The target is a DUF3658 domain-containing protein from Bacillales, and the chain used here may be one domain of it.

Target sequence: MQAVNENYYDDLIVRTAHKLHAKQKEKEFIKSGRIIGDVYGQIDTSVGDAFLEYRLRSLVYEGVFEIKGIPKGMRYYSVKLK

Starting nanobody (VHH), numbered sequentially along the chain rather than by an antibody scheme: QVQLVESGGGLVQAGDSLRLSCAASGRTIRGQTMGWFRQALGKEREFVAVISGSDGDTYYTDSVKGRFTISRDNAKNTVYLQMNSLKPEDTAVYYCARTGPFYDYDDYGASRVKYWGQGTQVTVSS

Predicted complex (target, then binder):
């Protein structure tokens, strides 16, 4: 895979979050590392986890996800689809 | 393609130190979570240490905390494991790995590893 648009993986992040929410009895915050880890497992490793986290944070900024915690690193915050 | 080549293993005495190196080729390790695993004879491969690609944070299995330090040099495309105060129970083949992000998720294990090195033997005699 050569260069792609920077938001190329955004849909996969959102779809992965939807799948994880569907497993919950009630919609709850999901650890950011769980979403990024599951996305990472589904793709060829042309991008790293730092880039995927950057995209997740961008989606939080854009209002796609609600955030709980401090985005200091993937261990410290959780997200929930709005 | 990523290739990982470990070096620095050997035969040492209890209490000694060793530094393992993992040279990566094919792709940069910058922004990638990297880790070390080990496999003792007759046992399953177990997690030892990981260093996050996104923030540089580190995490260790309990038996090595305070004795082992994982580090990285992105310019040299290399990951290190400094092993101090070695014990006979540290005897194992040590594997470098490119893995998914580490977290409180109960699967720190091999299932998240995308690429393994070939391994380097560490033997600690009493």
């Amino acid at each position: 895979m050569q260069a792609v648009n920077e938001n190329y993986y955004d849909d996969l992040i959102v779809r992965t979050a939807h799948k994880l929410h569907a497993k919950q009895k009630e919609k709850e915050f999901i650890k950011s590392g769980r979403i990024i880890g599951d996305v990472y497992g589904q793709i060829d490793t042309s991008v790293g986890d730092a880039f995927l986290e950057y995209r997740l944070r961008s989606l939080v900024y854009e209002g796609v996800f609600e955030i709980k915690g401090i985005p200091k690193g993937m261990r410290y915050y959780s997200v929930k689809l709005k | 393609q990523v290739q990982l080549v470990e070096s620095g293993g050997g035969l040492v005495q209890a209490g000694d130190s060793l530094r393992l190196s993992c040279a990566a080729s094919g792709r940069t390790i910058r922004g990638q979570t990297m880790g070390w695993f080990r496999q003792a004879l007759g046992k399953e491969r177990e997690f030892v240490a990981v260093i996050s690609g996104s923030d540089g944070d580190t995490y260790y299995t309990d038996s090595v905390k305070g004795r082992f330090t994982i580090s990285r040099d992105n310019a040299k495309n290399t990951v290190y494991l400094q092993m101090n105060s070695l014990k006979p129970e540290d005897t194992a083949v040590y594997y470098c790995a490119r893995t998914g992000p580490f977290y409180d998720y109960d699967d720190y294990g091999a299932s998240r590893v995308k690429y393994w090195g070939q391994g380097t033997q560490v033997t600690v005699s009493s």

Every structure and every change in binding described here is computed by a prediction model; nothing has been measured in a lab.

## Round 1: G53M and Y105W

The first parent is the starting nanobody. Gly53, in CDR2, lightly touches the target's Asp49 and Ala50, and G53M gives it a long, flexible, nonpolar side chain. Y105W enlarges an aromatic residue in CDR3 that has no steady contact with the target. The double variant is expected to be a weaker binder, so the parent stays. Neither new side chain settles into a placement the model trusts. Methionine's bulk where glycine had none may be part of the trouble, but the two edits were not separated.

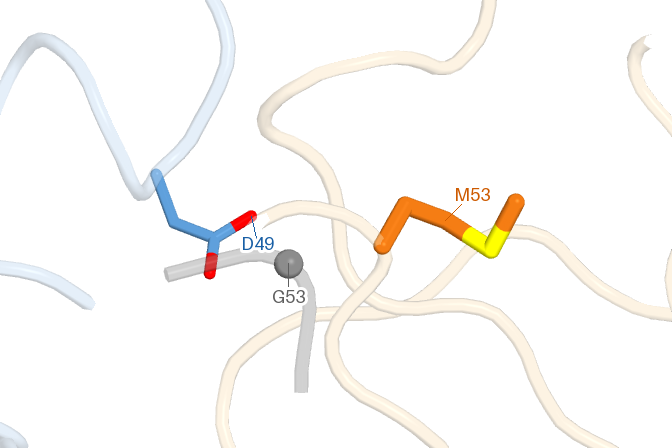
Close-up of G53M laid onto the parent's pose, with the old side chain in gray, the new one in orange and the target's Asp49 in blue. Only one of the repeated predictions is pictured each time, with dashes for its possible hydrogen bonds; some don't hold up in repeat predictions, and the text doesn't count them.

## Round 2: Q32H

Gln32 sits in CDR1 and makes light contact with the target's Tyr40, Val47, Gly48 and Asp49. The edit replaces its flexible amide with the flat ring of histidine. Predicted affinity is higher, and the Q32H design becomes the parent. His32 now rests firmly against Val47 and Gly48 of the target, although the binder's Asp57 loses its salt bridge with the target's Arg75. The likely gain is the ring itself, which offers a flat face for packing where glutamine had only passing contact.

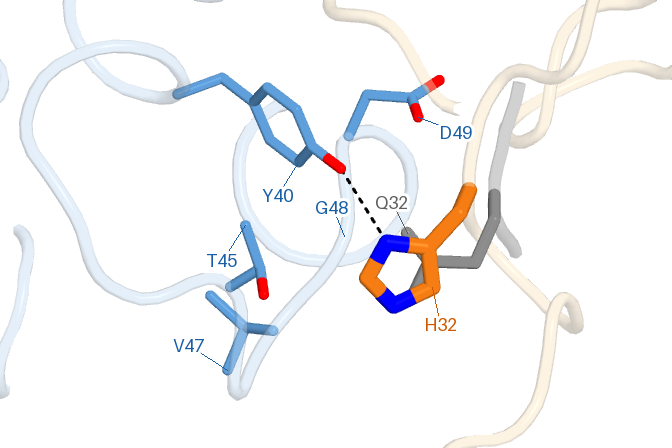
Close-up of Q32H, showing the target's Tyr40, Thr45, Val47, Gly48 and Asp49.

## Round 3: R27Q and G31N

Both edits fall in CDR1. The side chain of Arg27 hydrogen-bonds to the backbone of the target's Thr45, while Gly31 pairs backbone to backbone with the target's Asp49 and Ala50. R27Q removes a positive charge, and G31N adds a polar side chain to a glycine. The pair is predicted to bind less well than the parent, which is kept. No dependable position emerges for either new residue. A side chain at 31 may crowd the backbone pairing, but this round cannot say which edit does the harm.

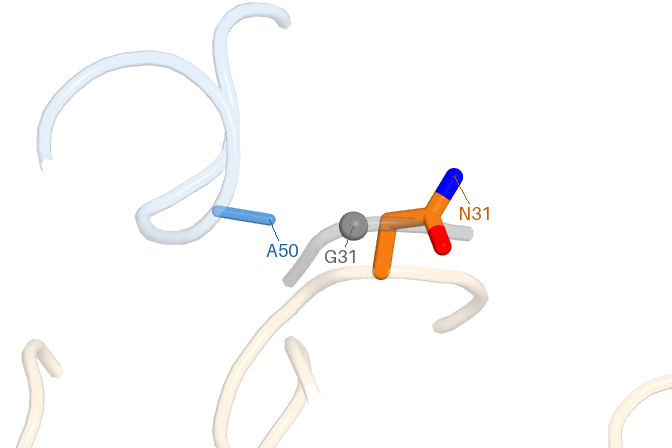
Close-up of G31N, showing the target's Ala50.

## Round 4: G31I

Here Gly31 is edited alone, with the same backbone pairing to the target's Asp49 and Ala50 at stake. G31I introduces a branched, nonpolar side chain. The result is a weaker expected binder, and the parent does not change. The model cannot place Ile31 with confidence. Since this is the only edit, the loss belongs to position 31, and the plain inference is that there is little room for bulk where the two backbones meet.

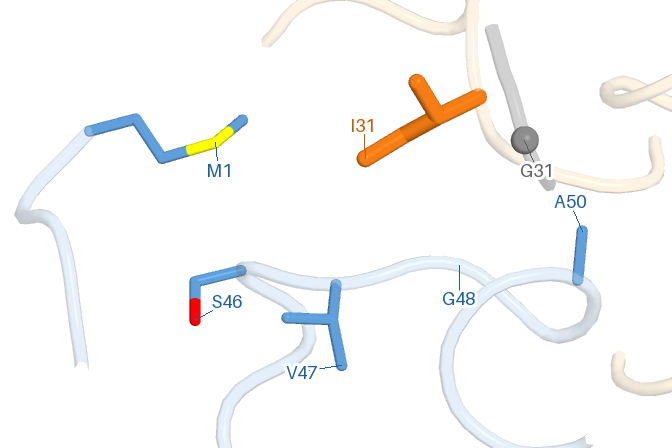
Close-up of G31I, showing the target's Met1, Ser46, Val47, Gly48 and Ala50.

## Round 5: S54I

Ser54, in CDR2, does several small jobs in the parent: its backbone hydrogen-bonds to the target's Asp49, it packs against Ala50, and it hydrogen-bonds to Glu53. S54I trades the hydroxyl for a larger hydrocarbon side chain. Predicted affinity is lower, and the parent carries on unchanged. Ile54 has no reliably modelled position. Its side chain cannot hydrogen-bond, so it has nothing to offer the acidic Glu53, which probably accounts for some of the loss.

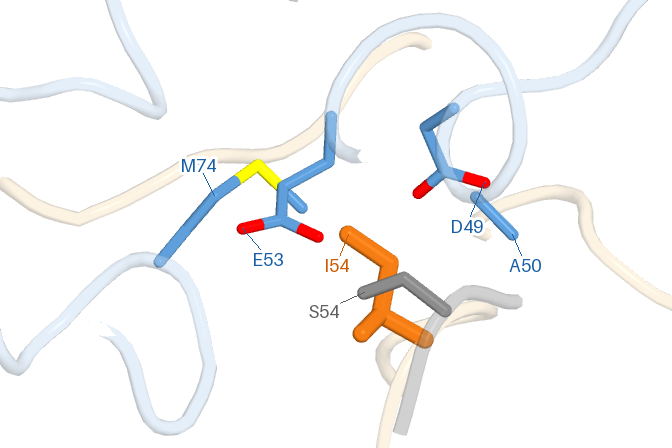
Close-up of S54I, showing the target's Asp49, Ala50, Glu53 and Met74.

## Round 6: T99A

Thr99 lies in CDR3 and has a slight contact with the target's Tyr40. T99A trims it to a single methyl group, removing the hydroxyl. The variant is expected to bind about as well as the parent, which remains in place. Ala99 keeps the same slight contact with Tyr40. The threonine hydroxyl had no modelled bond to the target, so little seems to be lost with it.

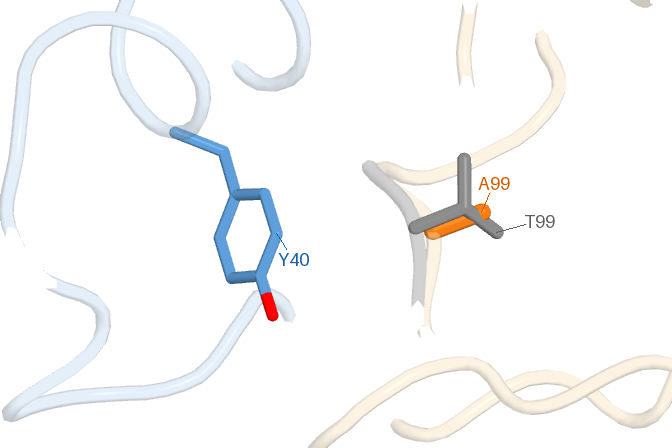
Close-up of T99A, showing the target's Tyr40.

## Round 7: T33R

Thr33, in CDR1, holds the target's Asp49 twice, through a backbone hydrogen bond and through a second one from its side chain. T33R puts a long, positively charged side chain in its place, facing an acidic residue. The variant is expected to be a far weaker binder, and the parent stays. No trustworthy pose is found for Arg33. Opposite charge alone does not rescue the contact; arginine is probably too large for a site that fits a short side chain.

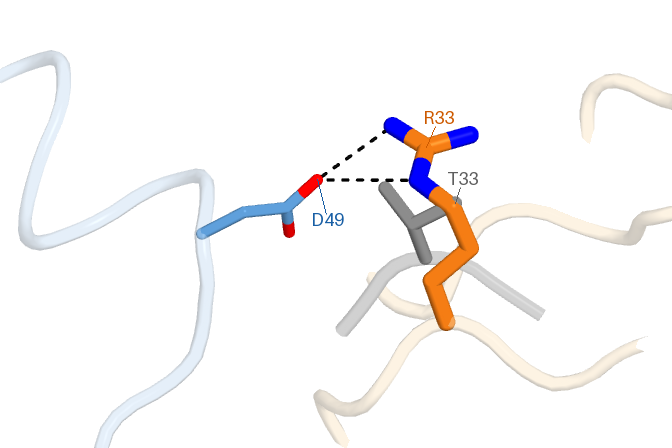
Close-up of T33R, showing the target's Asp49.

## Round 8: G53S and G100K

Two glycines gain side chains. In the parent, the backbone of Gly53 in CDR2 hydrogen-bonds to the target's Asp49, and Gly100 in CDR3 brushes Tyr40. G53S adds a small hydroxyl, and G100K a long, charged chain. Together they are expected to make a stronger binder, and the doubly edited design becomes the parent. Ser53 hydrogen-bonds to Asp49, and Lys100 packs against Gly37. Elsewhere, His32 now packs on Tyr40, and Asp57 regains its salt bridge with Arg75 and adds a hydrogen bond to Tyr76. In exchange, Ser54 loses its contacts with Ala50 and Glu53, and Tyr59 its packing on Arg75. The serine hydroxyl suits a polar, acidic partner, but the gain cannot be divided between the two edits.

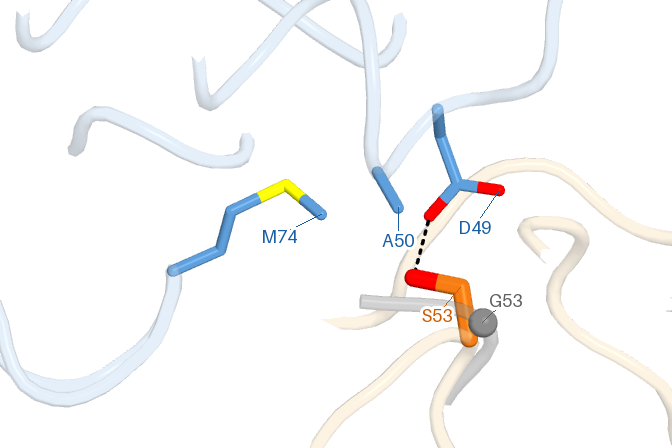
Close-up of G53S, showing the target's Asp49, Ala50 and Met74.

## Round 9: G31K and Y103P

Gly31 still pairs its backbone with the target's Asp49 and Ala50. Tyr103, in CDR3, packs over the target's Lys31, Gly33 and Arg34. G31K adds a long, charged chain to the first, and Y103P swaps the second's aromatic ring for the compact ring of proline. Predicted affinity is much lower, so the parent is retained. Neither new residue is placed with confidence. Added bulk at 31 and the lost aromatic surface at 103 are both plausible causes, and the round does not separate them.

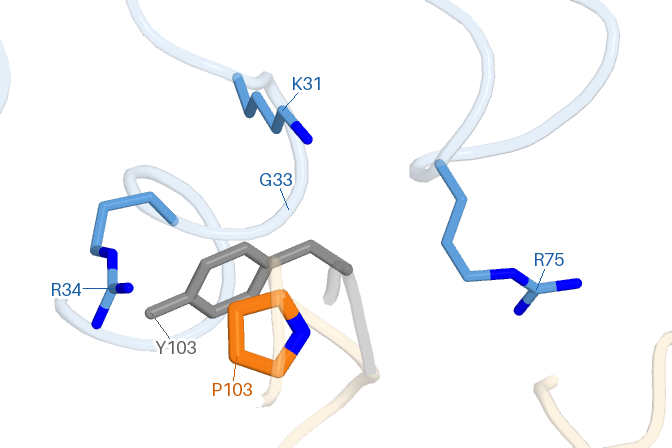
Close-up of Y103P, showing the target's Lys31, Gly33, Arg34 and Arg75.

## Round 10: Y115E

Tyr115, late in CDR3, lightly touches the target's Asp44 and Thr45. Y115E replaces its ring with a negatively charged side chain. No real change in binding is predicted, and the parent holds its place. Glu115 has no lasting contact with the target. Around it, Arg98 gains a hydrogen bond to Tyr40, while Lys100 loses its packing on Gly37 and Tyr105 its packing on Arg75. The tyrosine's contact was slight to begin with, so there was probably little to lose.

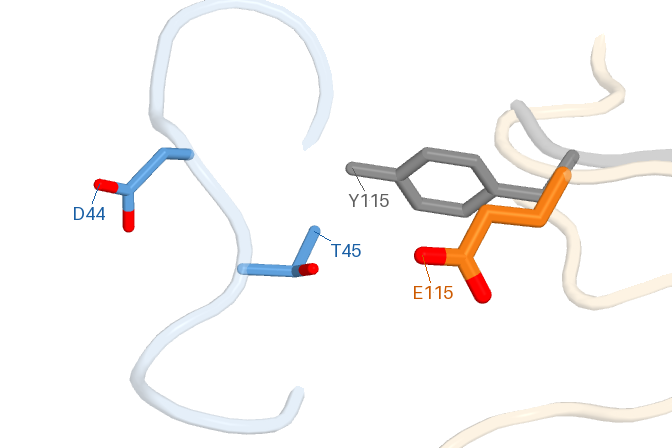
Close-up of Y115E, showing the target's Asp44 and Thr45.

## Round 11: G31S

Gly31 is edited alone again, this time to serine, one of the smallest side chains available. The backbone pairing with the target's Asp49 and Ala50 is the contact in question. The variant is expected to be a far weaker binder, and the parent is unchanged. Ser31 finds no convincing position. That even this small, polar side chain costs so much predicted affinity suggests the site needs glycine itself, with no side chain at all.

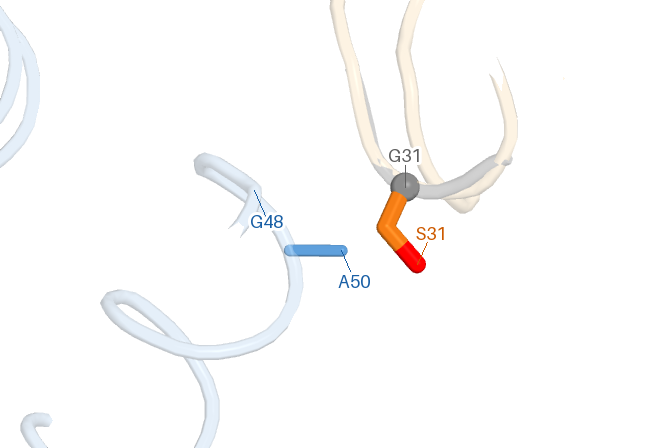
Close-up of G31S, showing the target's Gly48 and Ala50.

## Round 12: T33Q and Y105N

Thr33 keeps its two hydrogen bonds to the target's Asp49, one from the backbone and one from the side chain. Tyr105, which had no steady contact in the starting design, now hydrogen-bonds to and packs on the target's Arg75. T33Q lengthens the first residue, and Y105N shortens the second and removes its ring. The pair is predicted to be a much weaker binder than the parent, which stays. Gln33 keeps the backbone bond to Asp49 but not the side-chain one, and Asn105 has no steady contact. Tyr59 does pack on Arg75 again. Losing the short threonine hydroxyl likely matters, though the loss at 105 may contribute.

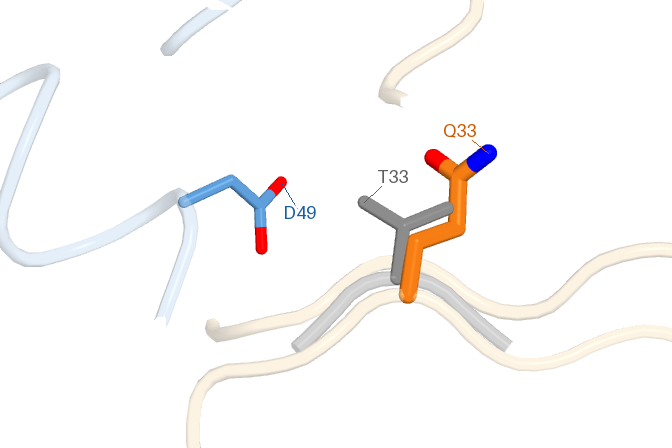
Close-up of T33Q, showing the target's Asp49.

## Round 13: P101L and Y103V

These neighbors in CDR3 cover much of the target's helical surface. Pro101 packs on Ile36, Gly37, Tyr40, Asp49 and Met74, and Tyr103 on Lys31, Gly33 and Arg34. P101L brings a flexible nonpolar side chain, and Y103V a small branched one. The double variant is expected to be a far weaker binder, and the parent remains. Leu101 reaches only Gly33 and Met74, and Val103 only Gly33. Arg27 gains a salt bridge with the target's Asp44, but Tyr105 lets go of Arg75. Greasiness alone evidently does not replace the shapes of proline and tyrosine, although the share of each is unknown.

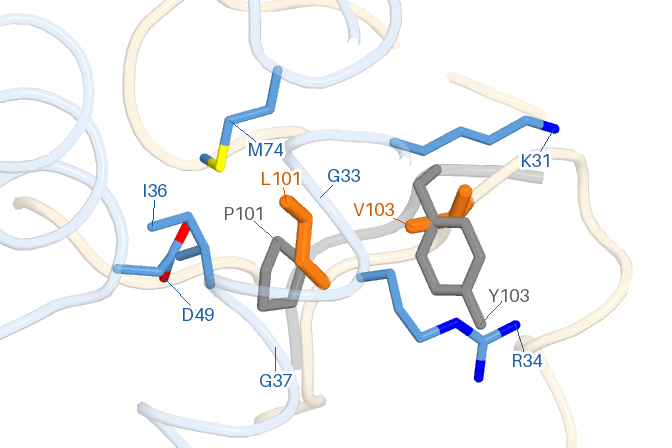
Close-up of P101L and Y103V, showing the target's Lys31, Gly33, Arg34, Ile36, Gly37, Asp49 and Met74.

## Round 14: P101A

Pro101 is now edited alone, with the same five target residues beneath it: Ile36, Gly37, Tyr40, Asp49 and Met74. P101A leaves a small methyl group where the ring was. Predicted affinity falls sharply, and the parent is kept. Ala101 still packs on Asp49 and Met74 but loses the other three, and Tyr105 no longer packs on Arg75. Proline's rigid ring probably fills this site in a way alanine cannot.

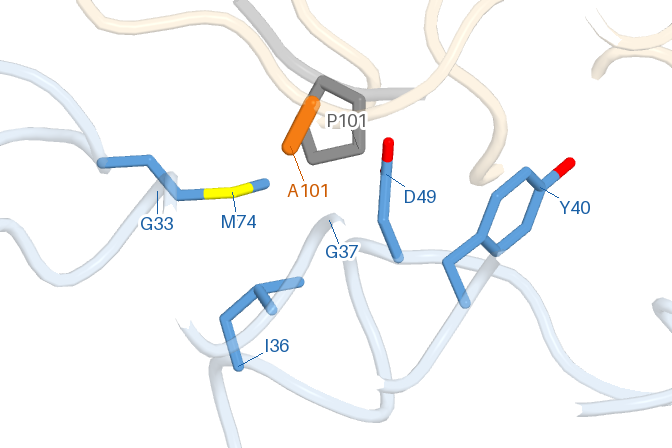
Close-up of P101A, showing the target's Gly33, Ile36, Gly37, Tyr40, Asp49 and Met74.

## Round 15: R112F and Y115I

Arg112 and Tyr115 both lie late in CDR3. In the parent, Arg112 slightly touches the target's Gly37, and Tyr115 slightly touches Asp44 and Thr45. R112F exchanges a positive charge for an aromatic ring, and Y115I an aromatic ring for a branched hydrocarbon. The pair is expected to be a stronger binder, and this design becomes the parent. Phe112 makes no steady contact and Ile115 only a slight one with Thr45. Nearby, Arg98 packs on Thr45 and the side chain of Lys114 hydrogen-bonds to the backbone of Gly41, while Tyr103 gives up Lys31. Removing a positive charge from a region that includes the target's Arg34 may help, but neither edit is isolated.

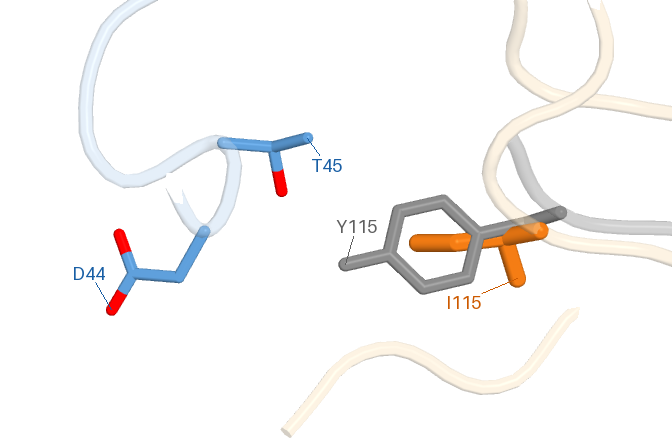
Close-up of Y115I, showing the target's Asp44 and Thr45.

## Round 16: S54N and Y105W

Ser54 now has a light contact with the target's Ala50, and Tyr105 has no steady partner. S54N keeps the side chain polar but makes it larger, while Y105W swaps one aromatic ring for a bigger one. Predicted affinity is essentially level with the parent's, and the parent stays. Asn54 packs more fully on Ala50, and Trp105 has no steady contact either. The extra packing does not translate into a predicted gain, and the contacts do not show why.

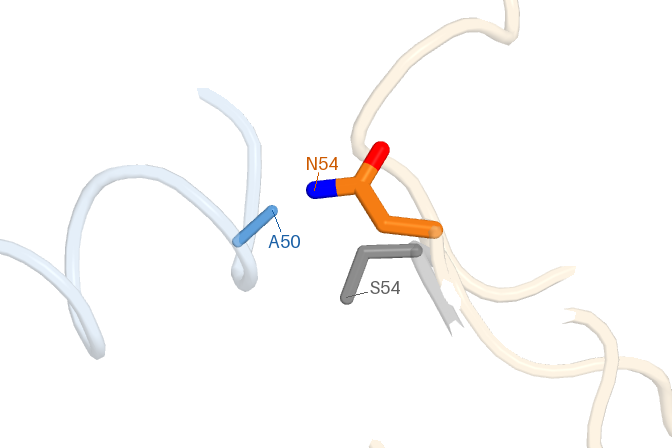
Close-up of S54N, showing the target's Ala50.

## Round 17: R98V

Arg98, in CDR3, packs on the target's Thr45. R98V removes its charge and most of its length. The variant is predicted to match the parent, which is not replaced. Val98 lightly touches Tyr40 instead, and Lys114 loses its hydrogen bond to the backbone of Gly41 along with its packing on Gly41 and Thr45. With those contacts gone, a lower predicted affinity would have been no surprise, so the contacts alone do not explain the level result.

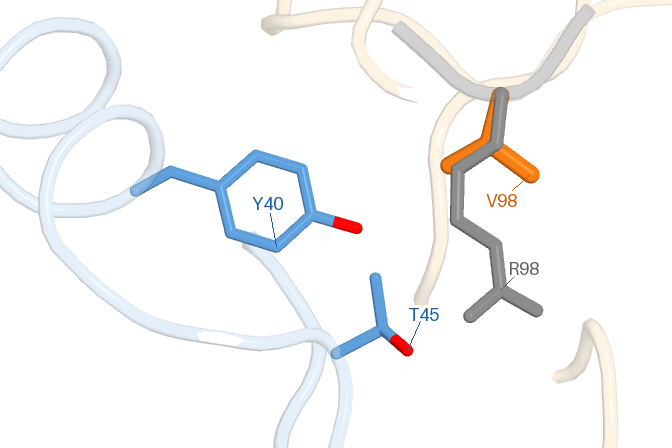
Close-up of R98V, showing the target's Tyr40 and Thr45.

## Round 18: Y105E

Tyr105 has no steady contact in the current parent, though the target's Arg75 was its partner in an earlier one. Y105E replaces the ring with a negatively charged side chain. The variant is expected to be a stronger binder, and it becomes the parent. Glu105 has no steady contact of its own; Tyr103 packs on Lys31 again, and Arg98 loses its packing on Thr45. A general attraction between the new negative charge and the basic Arg75 is possible, but no modelled contact confirms it.

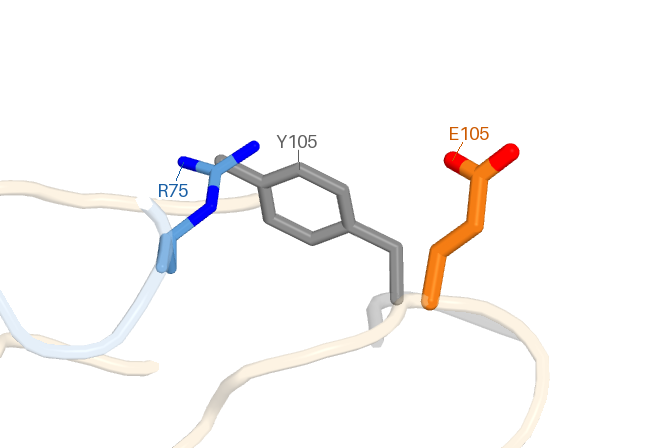
Close-up of Y105E, showing the target's Arg75.

## Round 19: S54F

Ser54 lightly touches the target's Ala50 and Glu53. S54F puts a large aromatic ring at this CDR2 position. Predicted affinity is lower, and the parent stands. Phe54 keeps a slight contact with Ala50 and loses the one with Glu53. As a nonpolar side chain, it is probably a poor neighbor for that acidic residue.

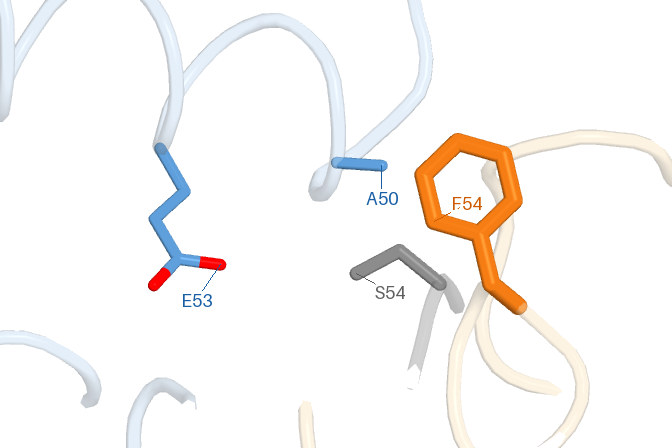
Close-up of S54F, showing the target's Ala50 and Glu53.

## The best design

The best design is the one from round 18, carrying Q32H, G53S, G100K, R112F, Y115I and Y105E. It is expected to be a far stronger binder than the starting nanobody.

Final sequence: QVQLVESGGGLVQAGDSLRLSCAASGRTIRGHTMGWFRQALGKEREFVAVISSSDGDTYYTDSVKGRFTISRDNAKNTVYLQMNSLKPEDTAVYYCARTKPFYDEDDYGASFVKIWGQGTQVTVSS

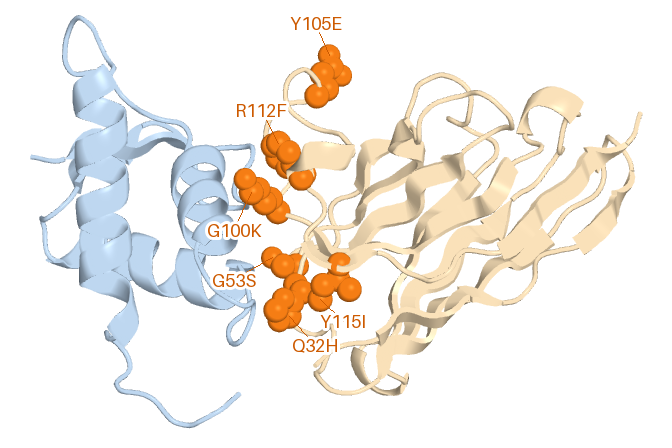
The whole final complex, with the target in pale blue, the binder in pale orange and the side chains that differ from the start as orange spheres.

## What this target wants from a binder

The predictions favor a CDR1 that meets the target's Asp49 and Ala50 closely. Position 31 should stay glycine: isoleucine and serine each fail alone, and asparagine and lysine fail in company. Position 33 wants threonine, whose short side chain and backbone both bond to Asp49. Arginine is predicted to be much worse there, and glutamine fares no better in a paired edit. At 32, histidine's ring is favored over glutamine.

In CDR2, serine at 53 looks useful beside Asp49, though it was tested only with lysine at 100. Position 54 is best kept small or polar, since isoleucine and phenylalanine both lower the predicted affinity. Asp57 was never edited, but its salt bridge with Arg75 fits the target's basic character there.

In CDR3, Pro101 is the clearest anchor, and its rigid ring should be kept. Tyr103 probably deserves the same care, since it covers Lys31, Gly33 and Arg34, although it was changed only alongside other edits. Asp104, also untested, pairs with Lys31. A negative charge at 105 is favored near Arg75, for reasons the contacts leave open. Positions 98 and 99 tolerate smaller side chains, and the predicted benefit of phenylalanine at 112 with isoleucine at 115 is known only for the pair.

What the predictions advise against, then, is any side chain at 31, a long one at 33, a greasy one at 54, and the loss of proline at 101.